The target was a haem-NO-binding protein from Palleronia.

Target sequence: MHGLIVRSVQSFVTDVYGAAQWQRVAVRADLPTSDVEAMMRYADDVFARTVSAAASVLDKPVDGLLEDLGTYLVSHRSMGRIRRLLRFGGADFVEFIESLDDLVGRAHLAMPDLGLPAIQVRAVGPGLYTVSCAWAAMDLTALLIGALRAMADDYGALAMVDAAPASDGAGVRVTLLSSAFTPGRSFELRRARP

Starting minibinder sequence: MKNKEILKKVIRAVRKAPGRPRWNLNIRKGDKVLDISRSKDDPDKSRLKVRLYYLNDEKGSKIEELTLEEVIEKIKEFIL

The two are predicted to dock like this:
Amino acid sequence: MHGLIVRSVQSFVTDVYGAAQWQRVAVRADLPTSDVEAMMRYADDVFARTVSAAASVLDKPVDGLLEDLGTYLVSHRSMGRIRRLLRFGGADFVEFIESLDDLVGRAHLAMPDLGLPAIQVRAVGPGLYTVSCAWAAMDLTALLIGALRAMADDYGALAMVDAAPASDGAGVRVTLLSSAFTPGRSFELRRARP
Amino acid sequence: MKNKEILKKVIRAVRKAPGRPRWNLNIRKGDKVLDISRSKDDPDKSRLKVRLYYLNDEKGSKIEELTLEEVIEKIKEFIL
Repeated sequence: MHGLIVRSVQSFVTDVYGAAQWQRVAVRADLPTSDVEAMMRYADDVFARTVSAAASVLDKPVDGLLEDLGTYLVSHRSMGRIRRLLRFGGADFVEFIESLDDLVGRAHLAMPDLGLPAIQVRAVGPGLYTVSCAWAAMDLTALLIGALRAMADDYGALAMVDAAPASDGAGVRVTLLSSAFTPGRSFELRRARP
Repeated sequence: MKNKEILKKVIRAVRKAPGRPRWNLNIRKGDKVLDISRSKDDPDKSRLKVRLYYLNDEKGSKIEELTLEEVIEKIKEFIL
């Protein structure tokens, strides 16, 4: 697991709940230091331990915390590297959704140590998609919901993003209502390397 | 007229979503947000939670519990 992802939890807790709460989380998660290094590589369970510790310290449900983190990763000003990786998937939300199964490959080229779990995307009808992510350390469905809602907003699309019906298995359902509802957030492609 | 077509799709989607777990629709227009959700606190699923707020002032918003038809009127006012 790349330190960028784990440091994102530190940034989120610090920005939203304060540095004192983050210190308690770091202790509860048994982190070697409370200042997570973005370029360091961490064991795969560190993210899950940190999120679980944060939920305990903050007295919040894990799924609620994960959804808020997903939104933070896309929308917060300090998360520009993650947003840029995601926006390279397409010029509009449809292209972005349809590119998600290639996200791990793009991430590996940009950041070779970035250990993202595989994402599966399935078009199940006109404007209807199922997005899932199987990861042994924890269920990331809520994280995907928050991130995908934020990405729809980032592109200016209007979509319903919710848990897929039980008959579809674990995952997220995306219902596209308009691909161009409002102007999206600006995005520049001027960097030589992502 | 494009907003009128989008509104029809939104209303249809909201009417077809009864009983879906963790149902949420977030409609953002400029710096305003209309957030519509269903919670575990409504076991008969007859009401929806609605918030209208500015992106920079989420704490200034008030949660209302509205019937489906009242929510549809809020959506019309927001989109049109």

All structures and binding outcomes were predicted in silico from a model's assessment of the interface, and none was measured.

## Mutant 1

The complex between the target and the p.Lys9Met + p.Arg28Tyr + p.Ile79Val mutant was predicted to be far less tight than that of its parent, the starting design. In the parent, Arg28 formed a salt bridge with target Asp153, Ile79 rested against target Phe181, and Lys9 grazed target Leu177. Losing charge or hydrophobic bulk may have mattered, but the mutant could not be placed reliably.

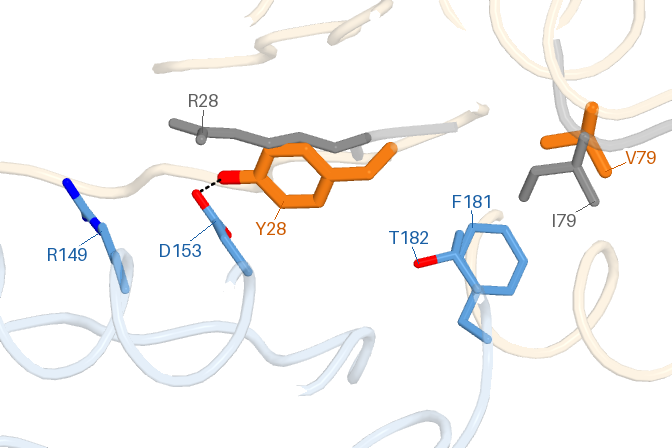
Binder p.Arg28Tyr + p.Ile79Val near target Asp153 and Phe181, with old side chains gray, new ones orange and target residues blue. In every panel, a dashed line is a polar contact in that particular model; the description keeps to bonds found in a majority of the models.

## Mutant 2

Carrying p.Lys9Phe alone, the modelled complex appeared far less stable than the parent's. No dependable binding mode emerged, and the slight contact of binder Lys9 with target Leu177 did not explain so large a loss.

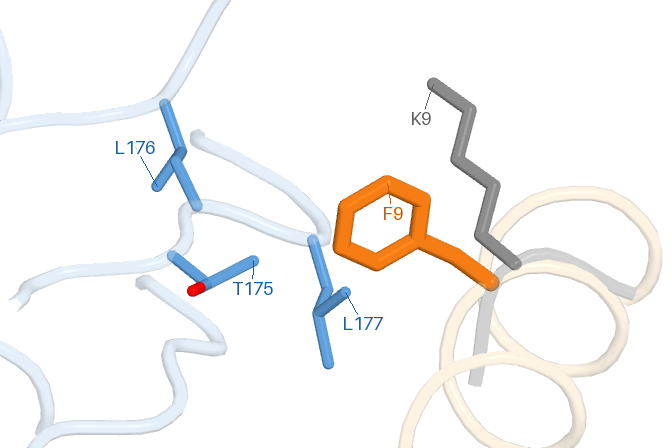
Binder p.Lys9Phe, overlaid on the parent's pose, beside target Thr175, Leu176 and Leu177.

## Mutant 3

It seemed that p.Ala17Val + p.Asn24Ser + p.Asn56Asp left predicted affinity higher, and this mutant became the parent. In the binder's first helix, Val17 settled against target Met160, which alanine had scarcely reached. In its first strand, Ser24 gained a hydrogen bond to target Arg149 and paired its backbone with that of target Val161. Binder position 56 made no lasting contact. Fuller hydrophobic packing and strand pairing were both plausible contributors.

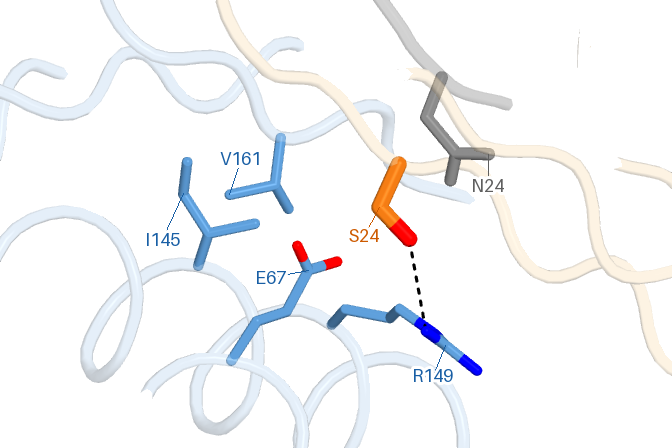
Binder p.Asn24Ser among target Glu67, Ile145, Arg149 and Val161.

## Mutant 4

The p.Met1Ile + p.Lys9Ser + p.Ser24Trp + p.Asp35Ala mutant was predicted to bind far less tightly than the parent. Its position on the target was uncertain. Tryptophan may have crowded the site where binder Ser24 met target Arg149 and Val161, while alanine could not keep the salt bridge from binder Asp35 to that arginine. Neither effect was separable from the other replacements.

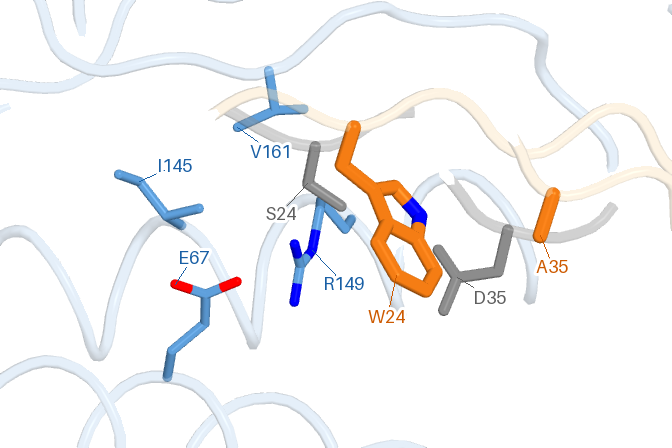
Binder p.Ser24Trp + p.Asp35Ala near target Glu67, Arg149 and Val161.

## Mutant 5

With p.Lys16Glu + p.Leu25Ile + p.Arg47Lys + p.Lys59Phe, the computed complex appeared more stable than the parent's, and all four replacements were carried forward. Binder Lys59, in a loop, had made no persistent contact, whereas Phe59 lay against target Phe12, Val16, Asp68, Thr71 and Tyr72, a partly aromatic patch suited to a nonpolar ring. Binder Ile25 kept leucine's contacts with target Leu158 and Met160 and added Ala159. Binder positions 16 and 47 stayed outside the interface, while binder Asn26 gained a hydrogen bond to target Asp153 as Arg28 lost its salt bridge there. The new packing probably helped, although no replacement was isolated.

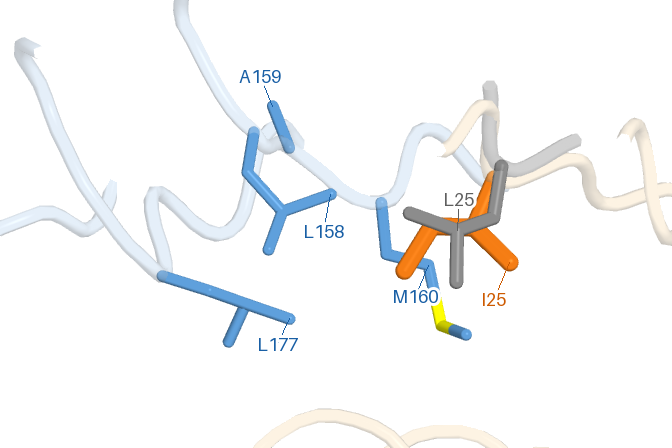
Binder p.Leu25Ile beside target Leu158, Ala159 and Met160.

## Mutant 6

On its own, p.Ser24Tyr seemed to leave predicted affinity far lower than the parent's. The model found no convincing complex. Binder Ser24 had hydrogen-bonded to target Arg149 and the Val161 backbone, and so close an approach probably left no room for an aromatic ring.

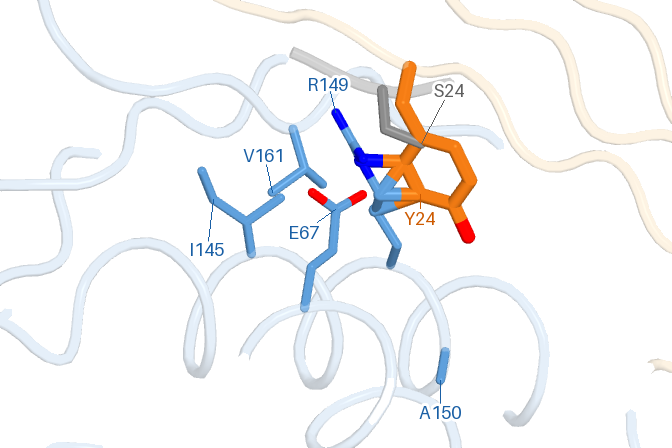
Binder p.Ser24Tyr among target Glu67, Ile145, Arg149 and Val161.

## Mutant 7

The p.Val33Lys mutant was expected to bind less tightly than the parent. In the binder's second strand, valine had only brushed target Asp153, whereas lysine formed a salt bridge with it, as did binder Arg28. However, binder Asn26 lost its hydrogen bond to that aspartate, and binder Glu58 left target Thr71. The new ion pairs apparently did not repay the contacts they displaced.

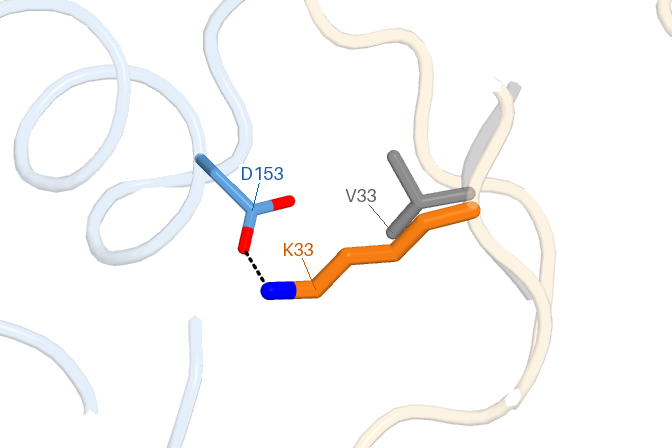
Binder p.Val33Lys beside target Asp153.

## Mutant 8

Carrying p.Arg22Lys + p.Phe59Leu, the modelled complex appeared far less stable than the parent's. Binder Arg22 had formed a salt bridge with target Glu67, lain along Asp63, Ala142 and Ile145, and paired with the Ala163 backbone. Lysine kept the charge without the broad guanidinium group, and leucine offered no ring to the patch around target Phe12 and Tyr72. Either could have mattered, but no trustworthy structure resulted.

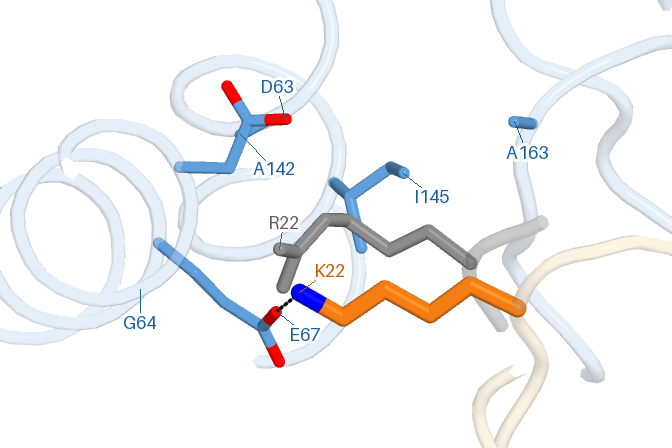
Binder p.Arg22Lys near target Asp63, Glu67, Ile145 and Ala163.

## Mutant 9

It seemed that p.Ile25Val + p.Asp41Lys left computed affinity far below the parent's. Valine shortened the binder side chain covering target Leu158, Ala159 and Met160. Binder Asp41 had touched target Pro61 near Asp63, where charge alone would have favored lysine. With the mutant's placement unresolved, the cause remained open.

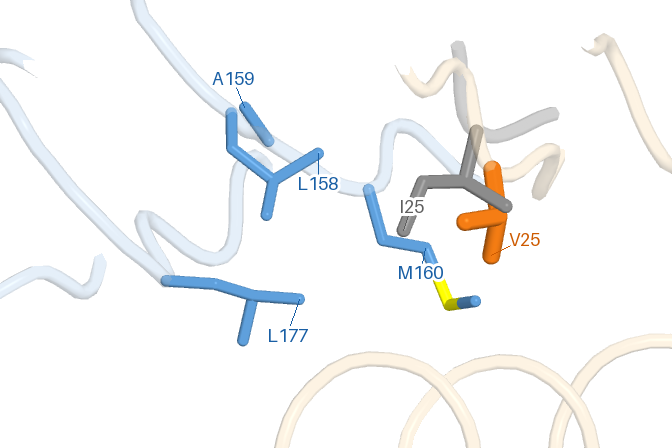
Binder p.Ile25Val, overlaid on the parent's pose, beside target Leu158, Ala159 and Met160.

## Mutant 10

The complex between the target and the p.Arg20Lys mutant was predicted to be less tight than the parent's. In the loop before the binder's first strand, lysine still touched target Asp162 and remained near the like charge of target Arg173, but lost arginine's salt bridge to the aspartate. Binder Glu58 also parted from target Thr71. These losses may have accounted for the result in this parent.

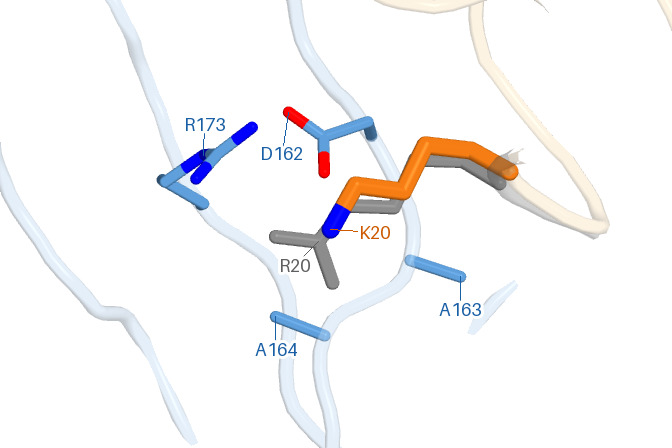
Binder p.Arg20Lys near target Asp162 and Arg173.

## Mutant 11

With p.Asp35Asn, the computed complex appeared more stable than the parent's, and the replacement was retained. Both side chains at this position in the binder's second strand only skimmed target Arg149. Elsewhere, binder Arg51 came near that arginine, and binder Ala13 lost contact with target Met160. These contacts did not explain the gain.

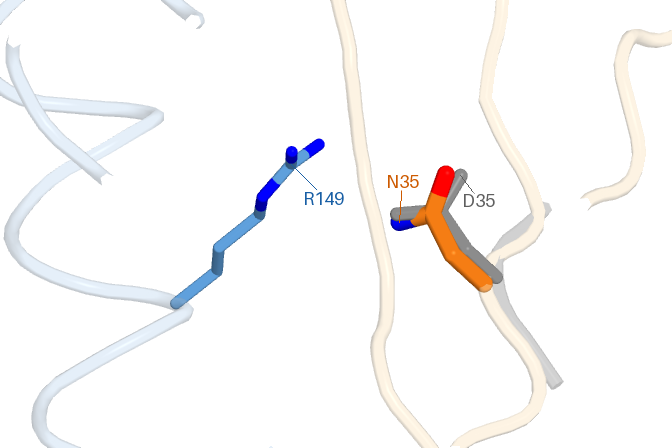
Binder p.Asp35Asn beside target Arg149.

## Mutant 12

The combination p.Arg22Glu + p.Lys29Val seemed to leave predicted affinity far lower than the parent's. Binder Glu22 made only a glancing contact with target Asp162, having lost arginine's packing, its salt bridge to target Glu67 and its backbone bond to Ala163. Binder position 29 stayed against target Phe181. Repulsion from an acidic surface was the likelier explanation, although the charge reversal was not tested alone.

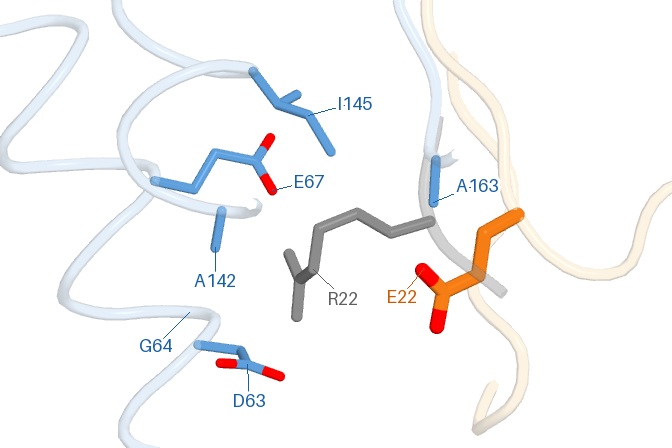
Binder p.Arg22Glu near target Asp63, Glu67 and Ala163.

## Mutant 13

Tried again in the parent containing Asn35, p.Arg20Lys gave a mutant predicted to bind about as tightly as that parent, and it was not retained. This time lysine preserved the salt bridge to target Asp162, suggesting that it could stand in for arginine when the ion pair survived.

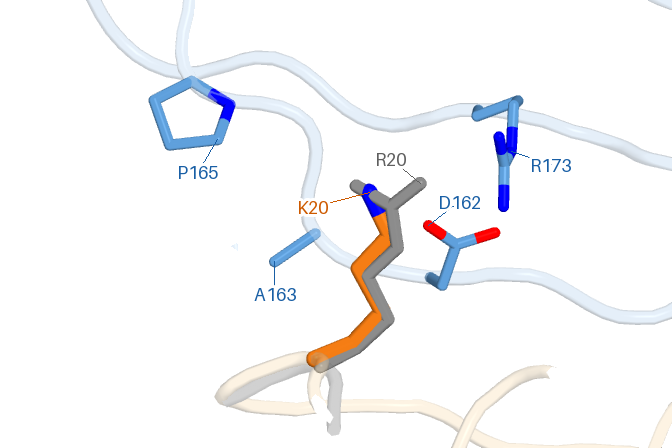
Binder p.Arg20Lys beside target Asp162, Pro165 and Arg173.

## Mutant 14

Carrying p.Lys9Arg + p.Arg20Tyr + p.Lys29Val, the modelled complex appeared far less stable than the parent's. Binder Arg9 gained a hydrogen bond to the backbone of target Leu177, and binder Val29 maintained contact with target Phe181. Binder Tyr20, however, lost the salt bridge to target Asp162 and scarcely reached Ala163, while binder Arg22 withdrew from target Ala142 and Ile145. Removing the charge at position 20 may have loosened this region.

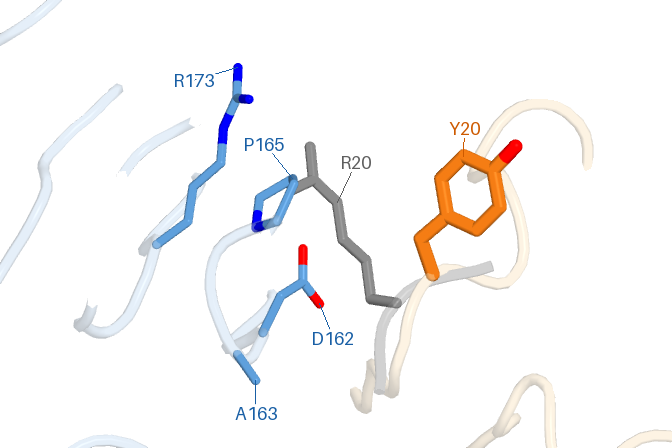
Binder p.Arg20Tyr near target Asp162, Ala163 and Arg173.

## Mutant 15

It seemed that p.Lys9Asn + p.Asn26Arg + p.Asp41Phe + p.Arg51His left expected affinity far below the parent's. In the parent, Asn26 hydrogen-bonded to target Asp153 beside Arg149, and Arg51 formed a salt bridge with target Asp68. An arginine at binder position 26 might have been repelled by target Arg149, and histidine would probably have weakened the bridge, but no reliable complex was available to check either idea.

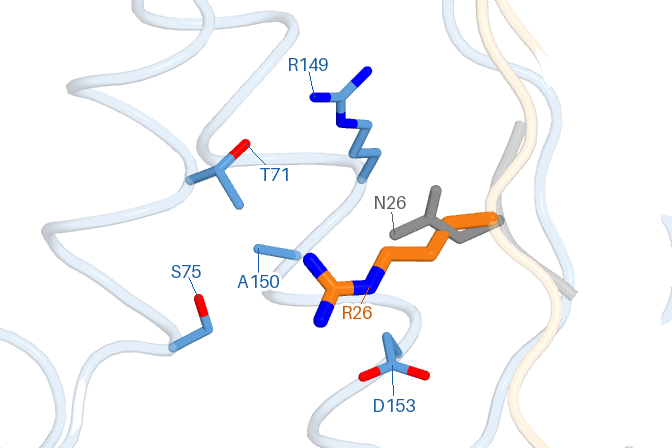
Binder p.Asn26Arg near target Thr71, Arg149 and Asp153.

## Mutant 16

The p.Pro18Ala + p.Arg20Lys mutant was predicted to bind more tightly than the parent, which it succeeded. Binder position 18 made no sustained contact before or after, and Lys20 kept the salt bridge to target Asp162. Binder Arg22 exchanged its bridge to target Glu67 for bridges to Asp63 and Asp139, and met Thr141. Since p.Arg20Lys alone had been neutral in this parent, removing the helix proline probably contributed, perhaps by letting the adjoining loop settle differently.

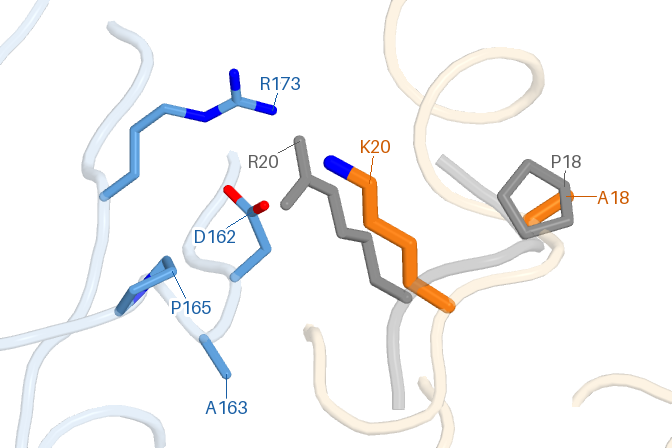
Binder p.Pro18Ala + p.Arg20Lys with target Asp162, Ala163 and Arg173.

## Mutant 17

With p.Trp23Tyr, the computed complex appeared less stable than the parent's. Both rings, on the binder's first strand, lay against target Met160 and Asp162, but the smaller tyrosine probably covered them less fully. Binder Val10 also lost contact with target Leu158, and gains elsewhere apparently did not compensate.

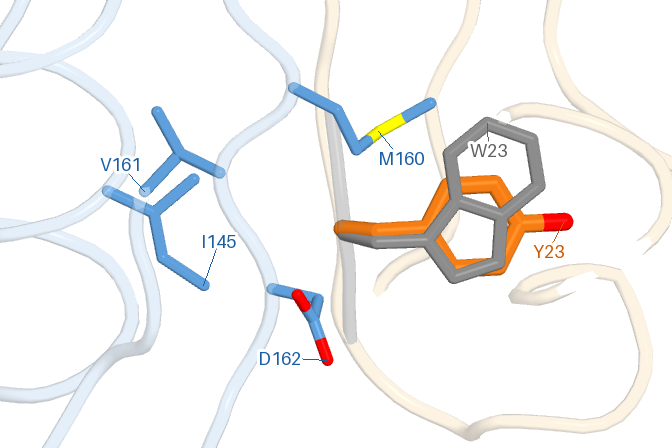
Binder p.Trp23Tyr beside target Met160, Val161 and Asp162.

## Mutant 18

The combination p.Lys9Met + p.Val10Asp + p.Ser24Trp + p.Ser37His seemed to leave predicted affinity far lower than the parent's. No credible arrangement was obtained. Aspartate introduced a charge where binder Val10 had met the nonpolar target Leu158, and tryptophan added bulk where binder Ser24 had hydrogen-bonded to target Glu67, Arg149 and Val161. Both were plausible causes, though neither was isolated here.

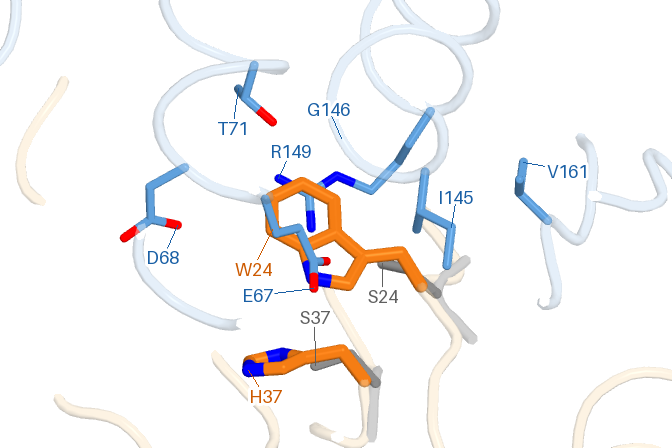
Binder p.Ser24Trp + p.Ser37His, overlaid on the parent's pose, near target Glu67, Arg149 and Val161.

## The resulting design and the target's preferences

Mutant 16 was the best design overall and was predicted to bind far more tightly than the starting sequence. It had accumulated p.Lys16Glu + p.Ala17Val + p.Pro18Ala + p.Arg20Lys + p.Asn24Ser + p.Leu25Ile + p.Asp35Asn + p.Arg47Lys + p.Asn56Asp + p.Lys59Phe.

Final sequence: MKNKEILKKVIRAVREVAGKPRWSINIRKGDKVLNISRSKDDPDKSKLKVRLYYLDDEFGSKIEELTLEEVIEKIKEFIL

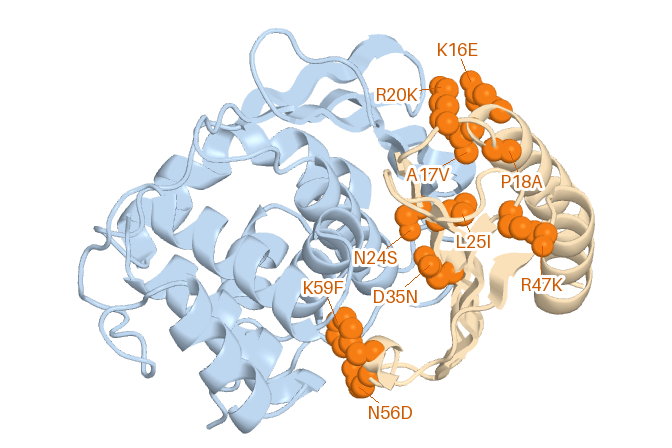
The whole final complex, with the target pale blue, the binder pale orange and side chains that differ from the start as orange spheres.

The predictions favored a binder whose first strand paired with the target backbone, through binder positions 22 and 24 and target Ala163 and Val161. The nonpolar surface formed by target Leu158, Met160, Leu177 and Phe181 suited hydrophobic side chains: Trp23, Ile25 and Ile27 from that strand, supported by Ile6, Val10, Ala13 and Val17 from the binder's first helix. Binder Phe59 supplied a ring to a separate patch around target Phe12 and Tyr72, although its contribution was never isolated.

Among polar binder positions, the predictions favored a positive charge at 20 for target Asp162, arginine at 22 for the acidic region around target Asp63, a small hydrogen-bonding residue at 24 beside target Arg149, and asparagine at 26 for target Asp153. They also preferred asparagine to aspartate at 35 and, alongside Lys20, alanine to proline at 18.

They disfavored aromatic bulk at binder position 24, a smaller ring at 23, and a lysine at 33 competing for target Asp153. Mutants lacking the positive charge at 20 or 22 also fared badly, though each carried other replacements. So did every mutant that replaced binder Lys9, with only phenylalanine tested alone, so the predictions favored keeping that lysine despite its slight contact.